# Substitutions in a minibinder against a GreA/GreB domain protein

The target is the transcription elongation factor GreA/GreB C-terminal domain-containing protein from Halobacteriovoraceae bacterium.

Target sequence: MRMKAEIKKQLLEKNQKELNSLKETLKTSENLVQKGDLKSDGKYDTRATEANYLADGLRQRLNDLEHERLLLEDLPLRDLTSKDEVCIGAMVKIEHNHQKRWYYISPTSGGSLLNIEGEALMVISVFSPIGREILDLTQNDEFEVEINDQTRLYKILDIK

Starting minibinder sequence: QVVQAGPYREDGKVRVRILNLSDRAVDVTVKLIDWFGDPATKTVRLDAGEYRVVRLSDFKTDMDDFEIANVESSADGKVMAYAVSGPDDRR

In silico complex, binder last:
């Protein structure tokens, strides 16, 4: 249970850092566009156009981060065993290509890499290709995921 | 800055869009990590105001796809980075 509280804490900290960084980036972009500092100097005069184009995507990401923060604050701290099914809040040991790694199953933050008690822990979002296939599986289940025309085989070794 | 390849990975055309907002050249290090955490790393130099698209094909790697791109730069808070998926004709 202490490990899962630390995971939740690190995810909230990463979310807050990313949210703050994104707000600062958007504010800098808006200030430069409003002042006209990004226009009319040869090859650099498209900076305002490029910044505005990316800003739409980044504003959507900002909104997503704020929603994700609410989901992270409500994360249950689950105490699971290898007899349980994979669910949100589970740590799952997965084998792929003879390599074995621990993952954390989350409603958000897929692809995040955490350092928990000196070990690497990658977050799998339930909306990712792996996350959609792994829910409700149990220890020793195998599953396949197709990514970029490649089929990858995974095996669940442990759940906690 | 950590850039996640989002839920729009449907056709494998994930790319990282990078824009240097600063008025000086910066070095940007892109580290790609797939679902199993095997990294591929590349450093690119972006001129002031330069827009760059980085794709998996730009790296020397056996990686089939990536889940996260870490983007670090020498200019604090002056680089925009965003991962997108979809047709290559989009910025």
């Amino acid at each position: 249970m202490r490990m899962k509280a630390e995971i939740k804490k690190q995810l909230l900290e990463k979310n807050q850092k990313e949210l703050n960084s994104l707000k600062e980036t958007l504010k800098t972009s808006e200030n430069l566009v409003q002042k006209g500092d990004l226009k009319s100097d040869g090859k650099y005069d498209t900076r305002a156009t490029e910044a505005n184009y990316l800003a739409d995507g980044l504003r959507q990401r900002l909104n997503d981060l704020e929603h994700e923060r609410l989901l992270l604050e409500d994360l249950p701290l689950r105490d699971l065993t290898s007899k349980d099914e994979v669910c949100i809040g589970a740590m799952v040991k997965i084998e792929h290509n003879h390599q074995k790694r621990w993952y954390y199953i989350s409603p958000t933050s897929g692809g995040s890499l955490l350092n928990i008690e000196g070990e690497a822990l990658m977050v799998i979002s339930v909306f990712s290709p792996i996350g959609r296939e792994i829910l409700d599986l149990t220890q020793n289940d195998e599953f396949e995921v197709e990514i970029n025309d490649q089929t990858r085989l995974y095996k669940i070794l442990d759940i906690k | 800055q950590v850039v996640q390849a989002g839920p729009y990975r449907e056709d494998g055309k994930v790319r990282v869009r990078i824009l240097n907002l600063s008025d000086r050249a910066v070095d940007v290090t892109v580290k790609l990590i797939d679902w199993f955490g095997d990294p591929a790393t590349k450093t690119v130099r972006l001129d002031a105001g330069e827009y760059r698209v980085v794709r998996l094909s730009d790296f020397k790697t056996d990686m089939d796809d990536f889940e996260i791109a870490n983007v670090e730069s020498s200019a604090d808070g002056k680089v925009m980075a965003y991962a997108v998926s979809g047709p290559d004709d989009r910025r």

All structures here are modelled, and every effect on binding is predicted from those models rather than measured.

## G37I and V79L

What happens when two strand positions in the binder gain hydrophobic bulk, through G37I and V79L?

Result: The variant ranks worse than its parent, the starting design. G37 lies at the edge of target R101 and M122, and V79 grazes target T25. With the larger side chains, the binder can no longer be placed reliably. Crowding is plausible, but either substitution could be responsible.

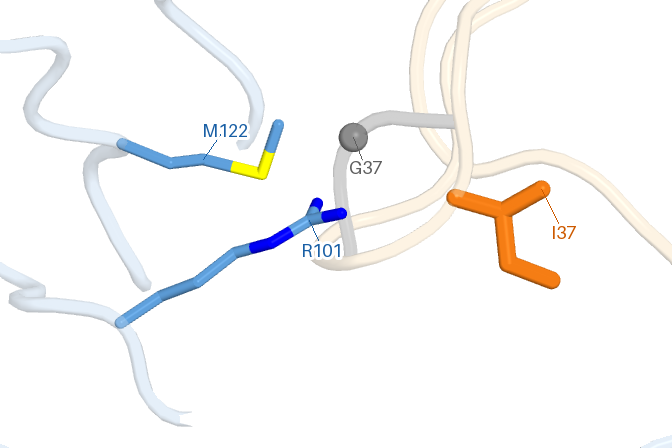
G37I beside target R101 and M122, with the variant laid onto the parent's pose, the old residue in gray, the new one in orange and the target's residues in blue. Dashes in these pictures mark polar contacts in a single prediction; only those that persist from model to model count as bonds in the text.

## G37A

How does the binder respond to G37A alone, which adds a methyl group?

Result: This also comes out behind in the prediction. The light contact with target R101 and M122 gives way to an uncertain binding mode. Since even alanine is disfavored, the position may need glycine's small size or its backbone freedom.

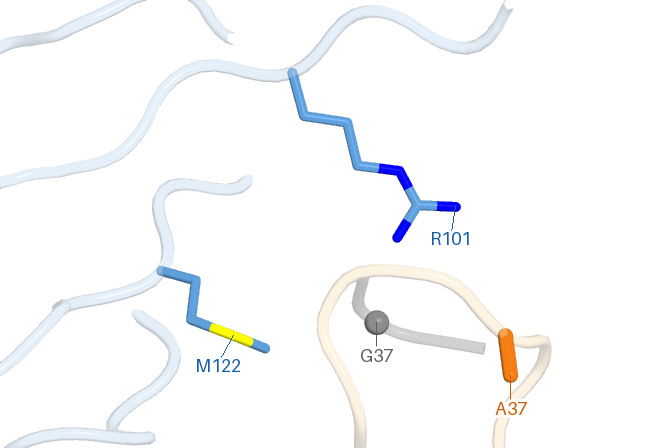
G37A, overlaid on the parent's pose, near target R101 and M122.

## D65V and Y82W

Suppose a binder loop loses a charge through D65V while a strand gains a larger ring through Y82W. Which way does the prediction move?

Result: The calculation disfavors the pair. In the parent, D65 only brushes target N148, while Y82 rests against G57 and L58 on a target helix. The variant has no dependable pose. Tryptophan may fit that surface poorly, though its effect cannot be separated from the loss of aspartate.

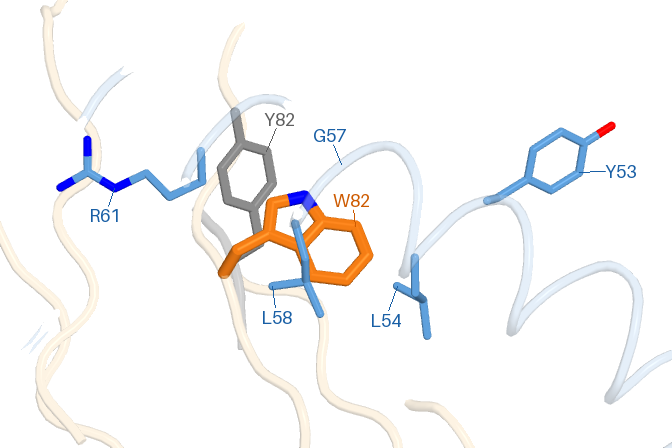
Y82W among target Y53, L54, G57, L58 and R61.

## R90L

Does it matter if R90L puts a hydrophobic residue in the loop at the binder's C-terminus?

Result: The substitution is predicted to be harmful. R90 makes only glancing contact with target Y53, yet the leucine variant cannot be positioned with confidence. So faint a contact does not explain the outcome.

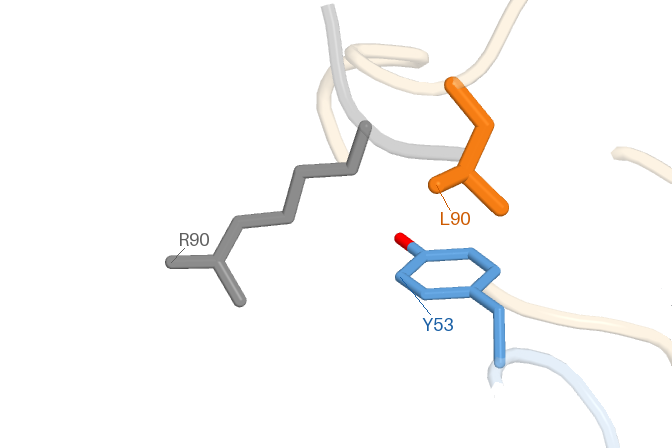
R90L next to target Y53, with the variant superimposed on the parent's pose.

## M80P

What does M80P, a proline within a binder strand, do to the design?

Result: It ranks worse. M80 lies against target T25, S29, A51, L54 and L58, spanning two helical stretches, and with proline no clear binding mode emerges. Proline lacks both methionine's reach and the backbone NH used in strand pairing, so packing and fold could each suffer.

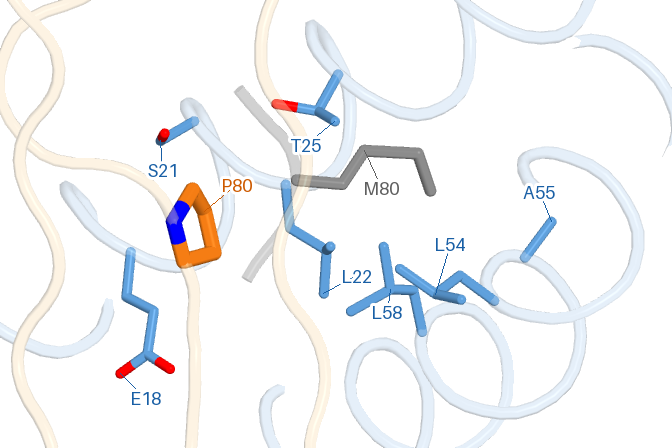
M80P on the parent's pose, with target residues including T25, L54, A55 and L58.

## L19V and V79A

What if two side chains on binder strands are shortened, with L19V and V79A?

Result: The variant falls behind in the prediction. L19 sits against target E50, A51 and L54, whereas V79 hardly reaches target T25, and the variant's placement is uncertain. A short, branched valine may fail to reach the helix, but neither substitution is tested alone.

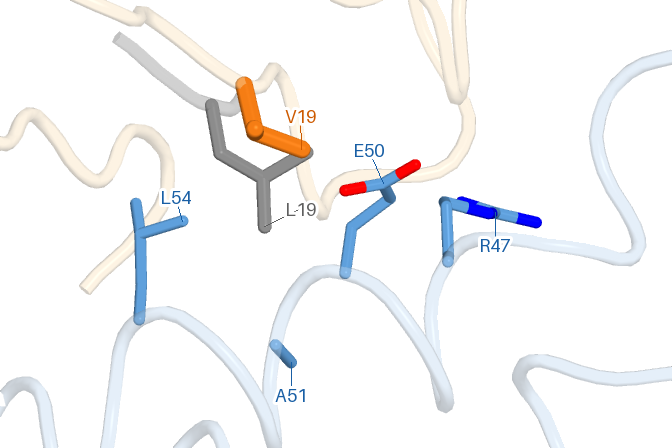
L19V, laid onto the parent's pose, facing target R47, E50, A51 and L54.

## E67L

How does E67L fare, exchanging an acid for a hydrophobic side chain in a binder loop?

Result: It is disfavored by the calculation. E67 skims target G111 and S128, and the leucine variant finds no reliable pose. The loop may prefer a polar residue here, although these marginal contacts offer little evidence.

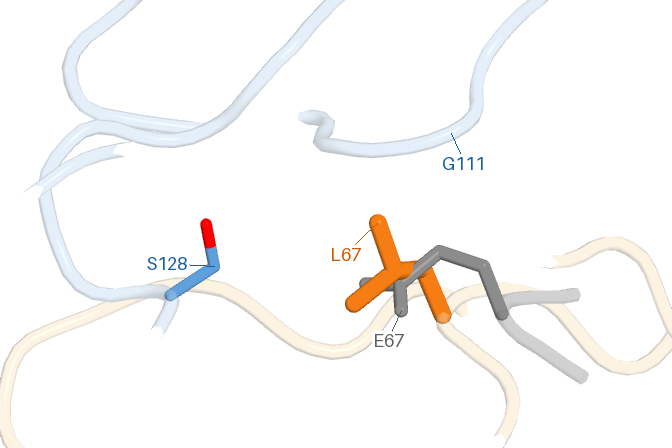
E67L near target G111 and S128.

## Y51H and I68A

What follows when the binder takes a smaller ring with Y51H and a shorter loop side chain with I68A?

Result: Together they are predicted to be harmful. Y51, on a strand, leans on target E50, and I68 covers target G111. The variant cannot be placed securely. Reduced packing surface is a reasonable guess, at either site or both.

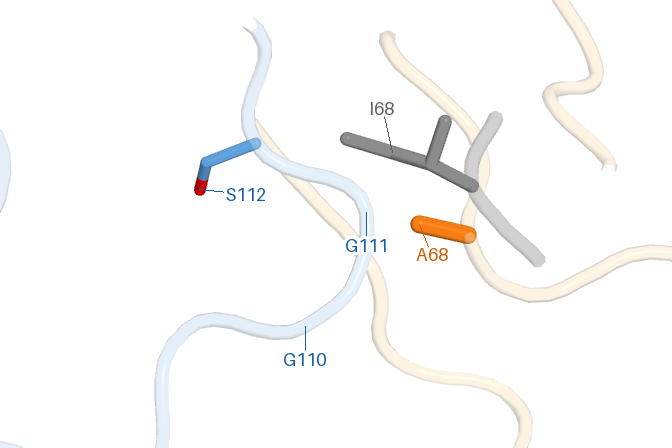
I68A alongside target G110, G111 and S112.

## G12Y

What is the effect of G12Y, which puts an aromatic ring on a binder loop?

Result: The variant ranks worse, so the starting design remains the parent. G12 has no consistent contact with the target, and tyrosine leaves the whole pose in doubt. Contacts do not account for this; perhaps the loop needs a conformation that glycine adopts more easily.

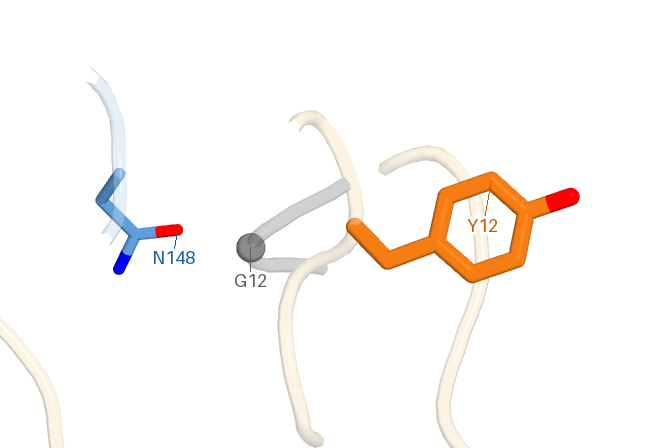
G12Y and target N148, with the variant overlaid on the parent's pose.

## L19M and Y82H

Binder positions 19 and 82 face the same target helix. How do L19M and Y82H do together?

Result: The pair comes out ahead in the prediction and is carried forward in the new parent. M19 keeps leucine's contacts with target E50 and A51 but not L54, and H82 meets target G57 and L58 as tyrosine did. Binder S22 loses its backbone hydrogen bond to target R47.

Flexible methionine or the more compact ring may suit the helix better. The contacts show no obvious gain, however, and neither substitution can take the credit alone.

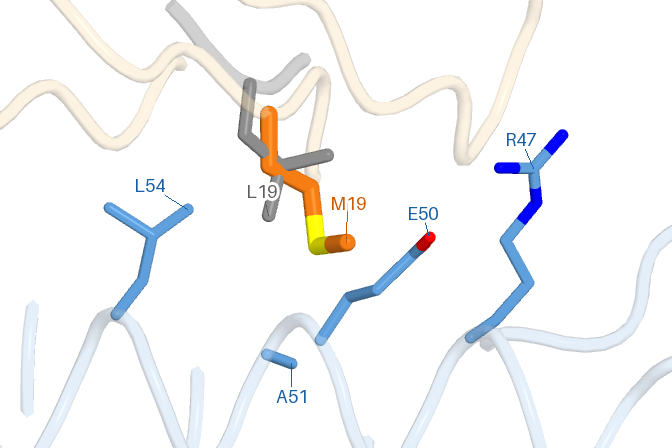
L19M against target R47, E50, A51 and L54.

## F66E

What happens when F66E replaces an aromatic residue in a binder loop with an acid?

Result: The variant ranks far better and becomes the parent. F66 has no lasting target contact, whereas E66 lies against target I147. Binder R17 gains a hydrogen bond to target Y53, and binder E67 moves from target G110 to R152. Binder D64 trades its backbone hydrogen bond with target N148 for a different hydrogen bond to that residue.

Glutamate can pack through its methylene groups while leaving its charge in water. This may let the loop settle against the target strand, with benefits beyond position 66.

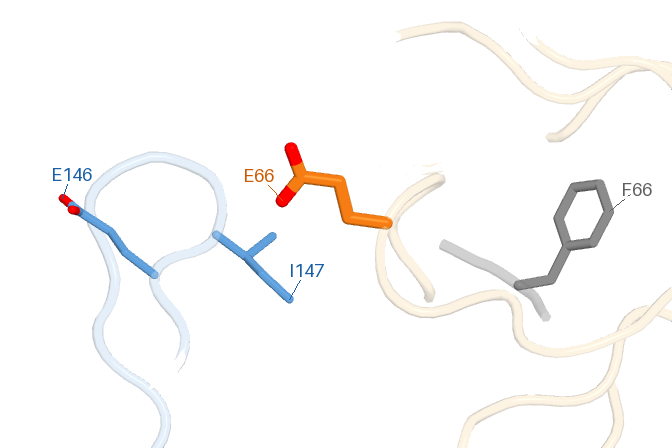
F66E by target E146 and I147, with the previous binder laid onto the new pose.

## E67K

Binder E67 now forms a salt bridge with target R152. What does reversing its charge with E67K do?

Result: The substitution is predicted to be helpful and joins the parent. The salt bridge and packing with R152 disappear, but K67 keeps contact with target I147, adds V145 and hydrogen-bonds to the backbone of E146. Binder I33 gains target M122. Binder W35 gains target P129 and V145 while giving up I124, S128 and a backbone hydrogen bond to Y103.

Lysine seems to suit this strand, offering a hydrocarbon stem to nonpolar side chains and an amine to the backbone. A salt bridge can be worth trading when other contacts rearrange with it.

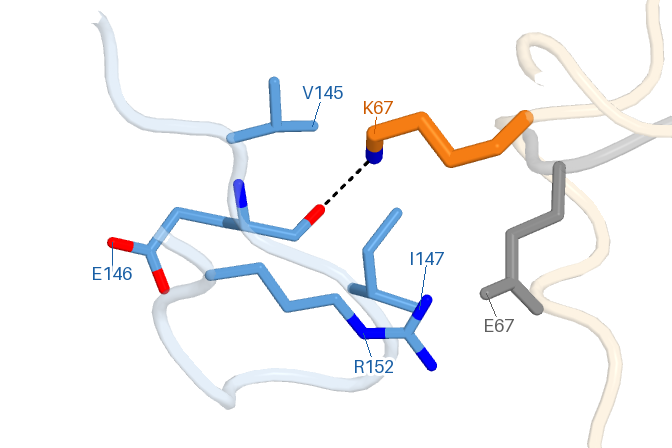
E67K with target V145, E146, I147 and R152.

## D64Q

In the same binder loop, how does the longer, neutral side chain of D64Q compare?

Result: It comes out behind in the prediction and is dropped. Like aspartate, Q64 touches target I147 and N148 and hydrogen-bonds to the N148 backbone. Elsewhere, binder K78 gains a salt bridge to target E24, while binder F36 loses target F143. That loss or the missing charge may matter, but the local contacts leave the result unexplained.

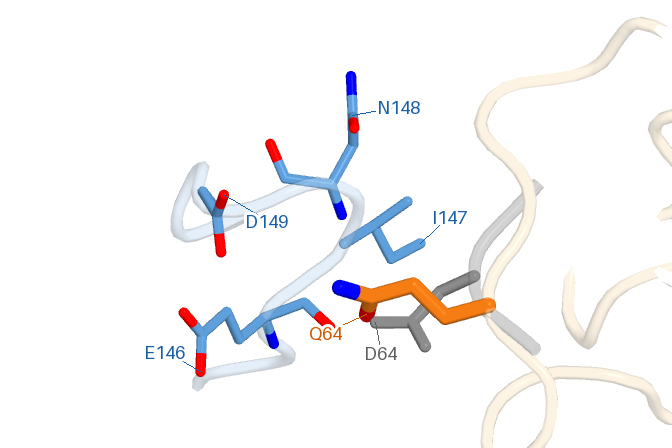
D64Q beside target E146, I147, N148 and D149.

## K78R

Does the calculation distinguish two positive side chains when K78R is made in a binder loop?

Result: The substitution is predicted to be harmless, with no clear benefit, and the parent keeps lysine. K78 just grazes target T28, whereas R78 rests against E24 and T28 and forms a salt bridge with E24. Binder E10 also reaches target P129. The cost of desolvating and ordering these side chains may cancel the added contacts.

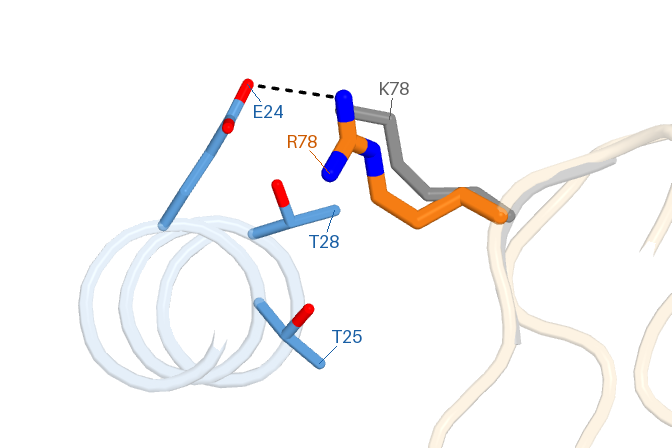
K78R near target E24, T25 and T28.

## R17Q and K67L

What if the binder gives up two positive charges, through R17Q on a strand and K67L in a loop?

Result: The calculation strongly disfavors this variant, and the parent stands. R17 lies along target Y53 and L54, but Q17 retains only L54. L67 has no stable contact, losing lysine's packing with target V145 and I147 and its bond to the E146 backbone.

The pose shifts: binder I33 leaves target M122 and binder W35 leaves target P129 and V145, while binder F36 and I68 pick up target H96 and G111, respectively. Leucine's side chain cannot donate a hydrogen bond and glutamine has less reach than arginine, so either could contribute.

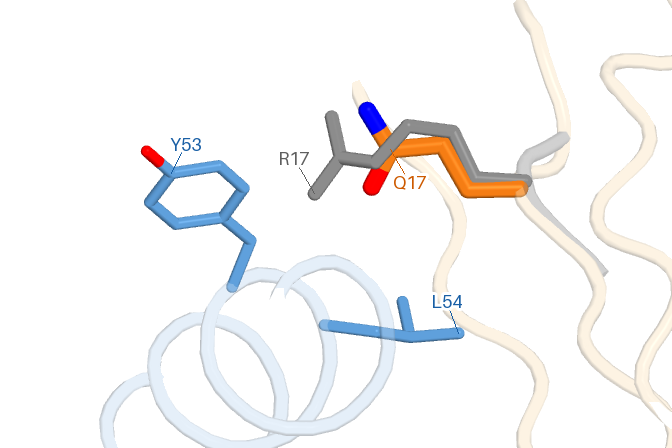
R17Q facing target Y53 and L54.

## G6R and L21R

And what comes of adding two positive charges to binder loops, with G6R and L21R?

Result: The variant ranks far worse and is set aside. G6 scarcely meets target G110, while L21 nestles against target S29 and L32. With both arginines, no trustworthy pose remains. A charge may be unwelcome where leucine packs, or position 6 may lack room; the pair cannot tell us which.

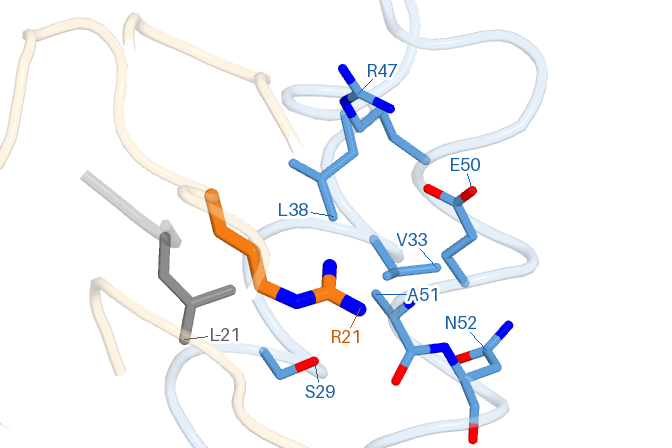
L21R on the parent's pose, amid target residues including S29, V33, R47 and E50.

## Y51L

How does the design fare when Y51L swaps a ring on a binder strand for an aliphatic side chain?

Result: It ranks about the same, and the parent retains tyrosine. L51 contacts target E50 just as Y51 does, although binder L21 loses touch with target S29. This suggests that neither the ring nor its hydroxyl is essential here.

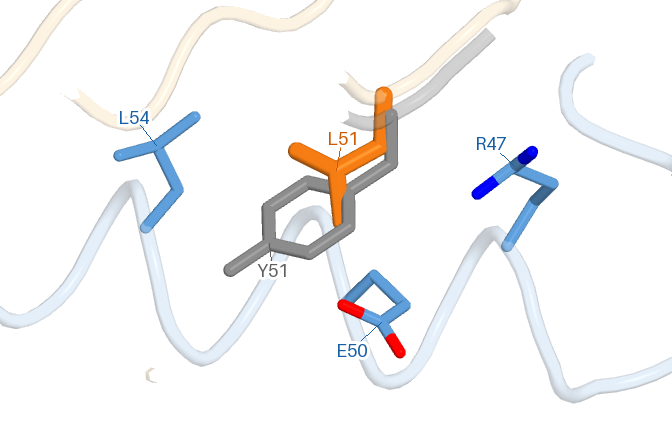
Y51L with target R47, E50 and L54.

## What the target asks of a binder

The best design carries L19M, Y82H, F66E and E67K. It ranks far better than the starting design, and its interface is predicted with confidence.

Final sequence: QVVQAGPYREDGKVRVRIMNLSDRAVDVTVKLIDWFGDPATKTVRLDAGEYRVVRLSDFKTDMDDEKIANVESSADGKVMAHAVSGPDDRR

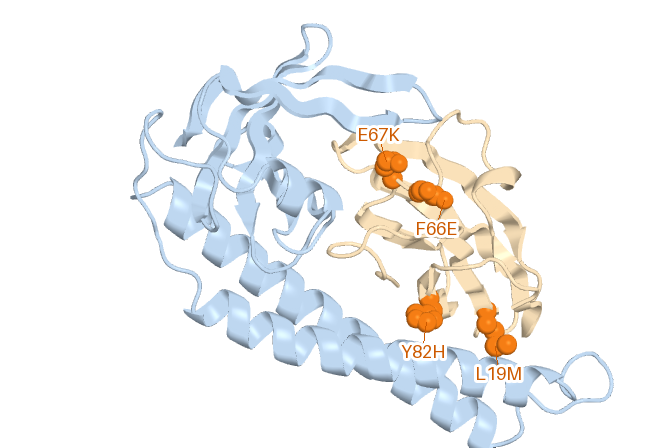
The final complex, with the target in pale blue, the binder in pale orange and side chains that differ from the start as orange spheres.

Along the target's helices, the predictions favor long side chains with nonpolar surface. Binder M80 spans target T25, S29, A51, L54, A55 and L58, binder L21 meets target S29 and L32, and binder R17 lies along target Y53 and L54. Binder M19 and H82 are favored as a pair, the first against target R47, E50 and A51, the second against G57 and L58. Binder position 51 accepts tyrosine or leucine.

On the target's strand-rich region, the favored design combines aromatic packing with polar bonds. Binder W35 covers target P129, I130 and V145. Binder F36 sits among target Y103, I130, F143, V145 and Y154 and makes backbone hydrogen bonds to R101 and Y103, while binder D38 forms a salt bridge with target R101. Beside target V145 to N148, the calculation prefers charged binder residues that can also pack: D64, E66 and K67, each supported by a single substitution.

The predictions argue against replacing binder G12 or G37, putting proline at 80, or putting leucine at 67 or 90. They also disfavor R17Q with K67L, and G6R with L21R, strongly but only as pairs. An added salt bridge to target E24 accompanies no predicted gain, so a new contact is best judged together with what happens across the rest of the interface.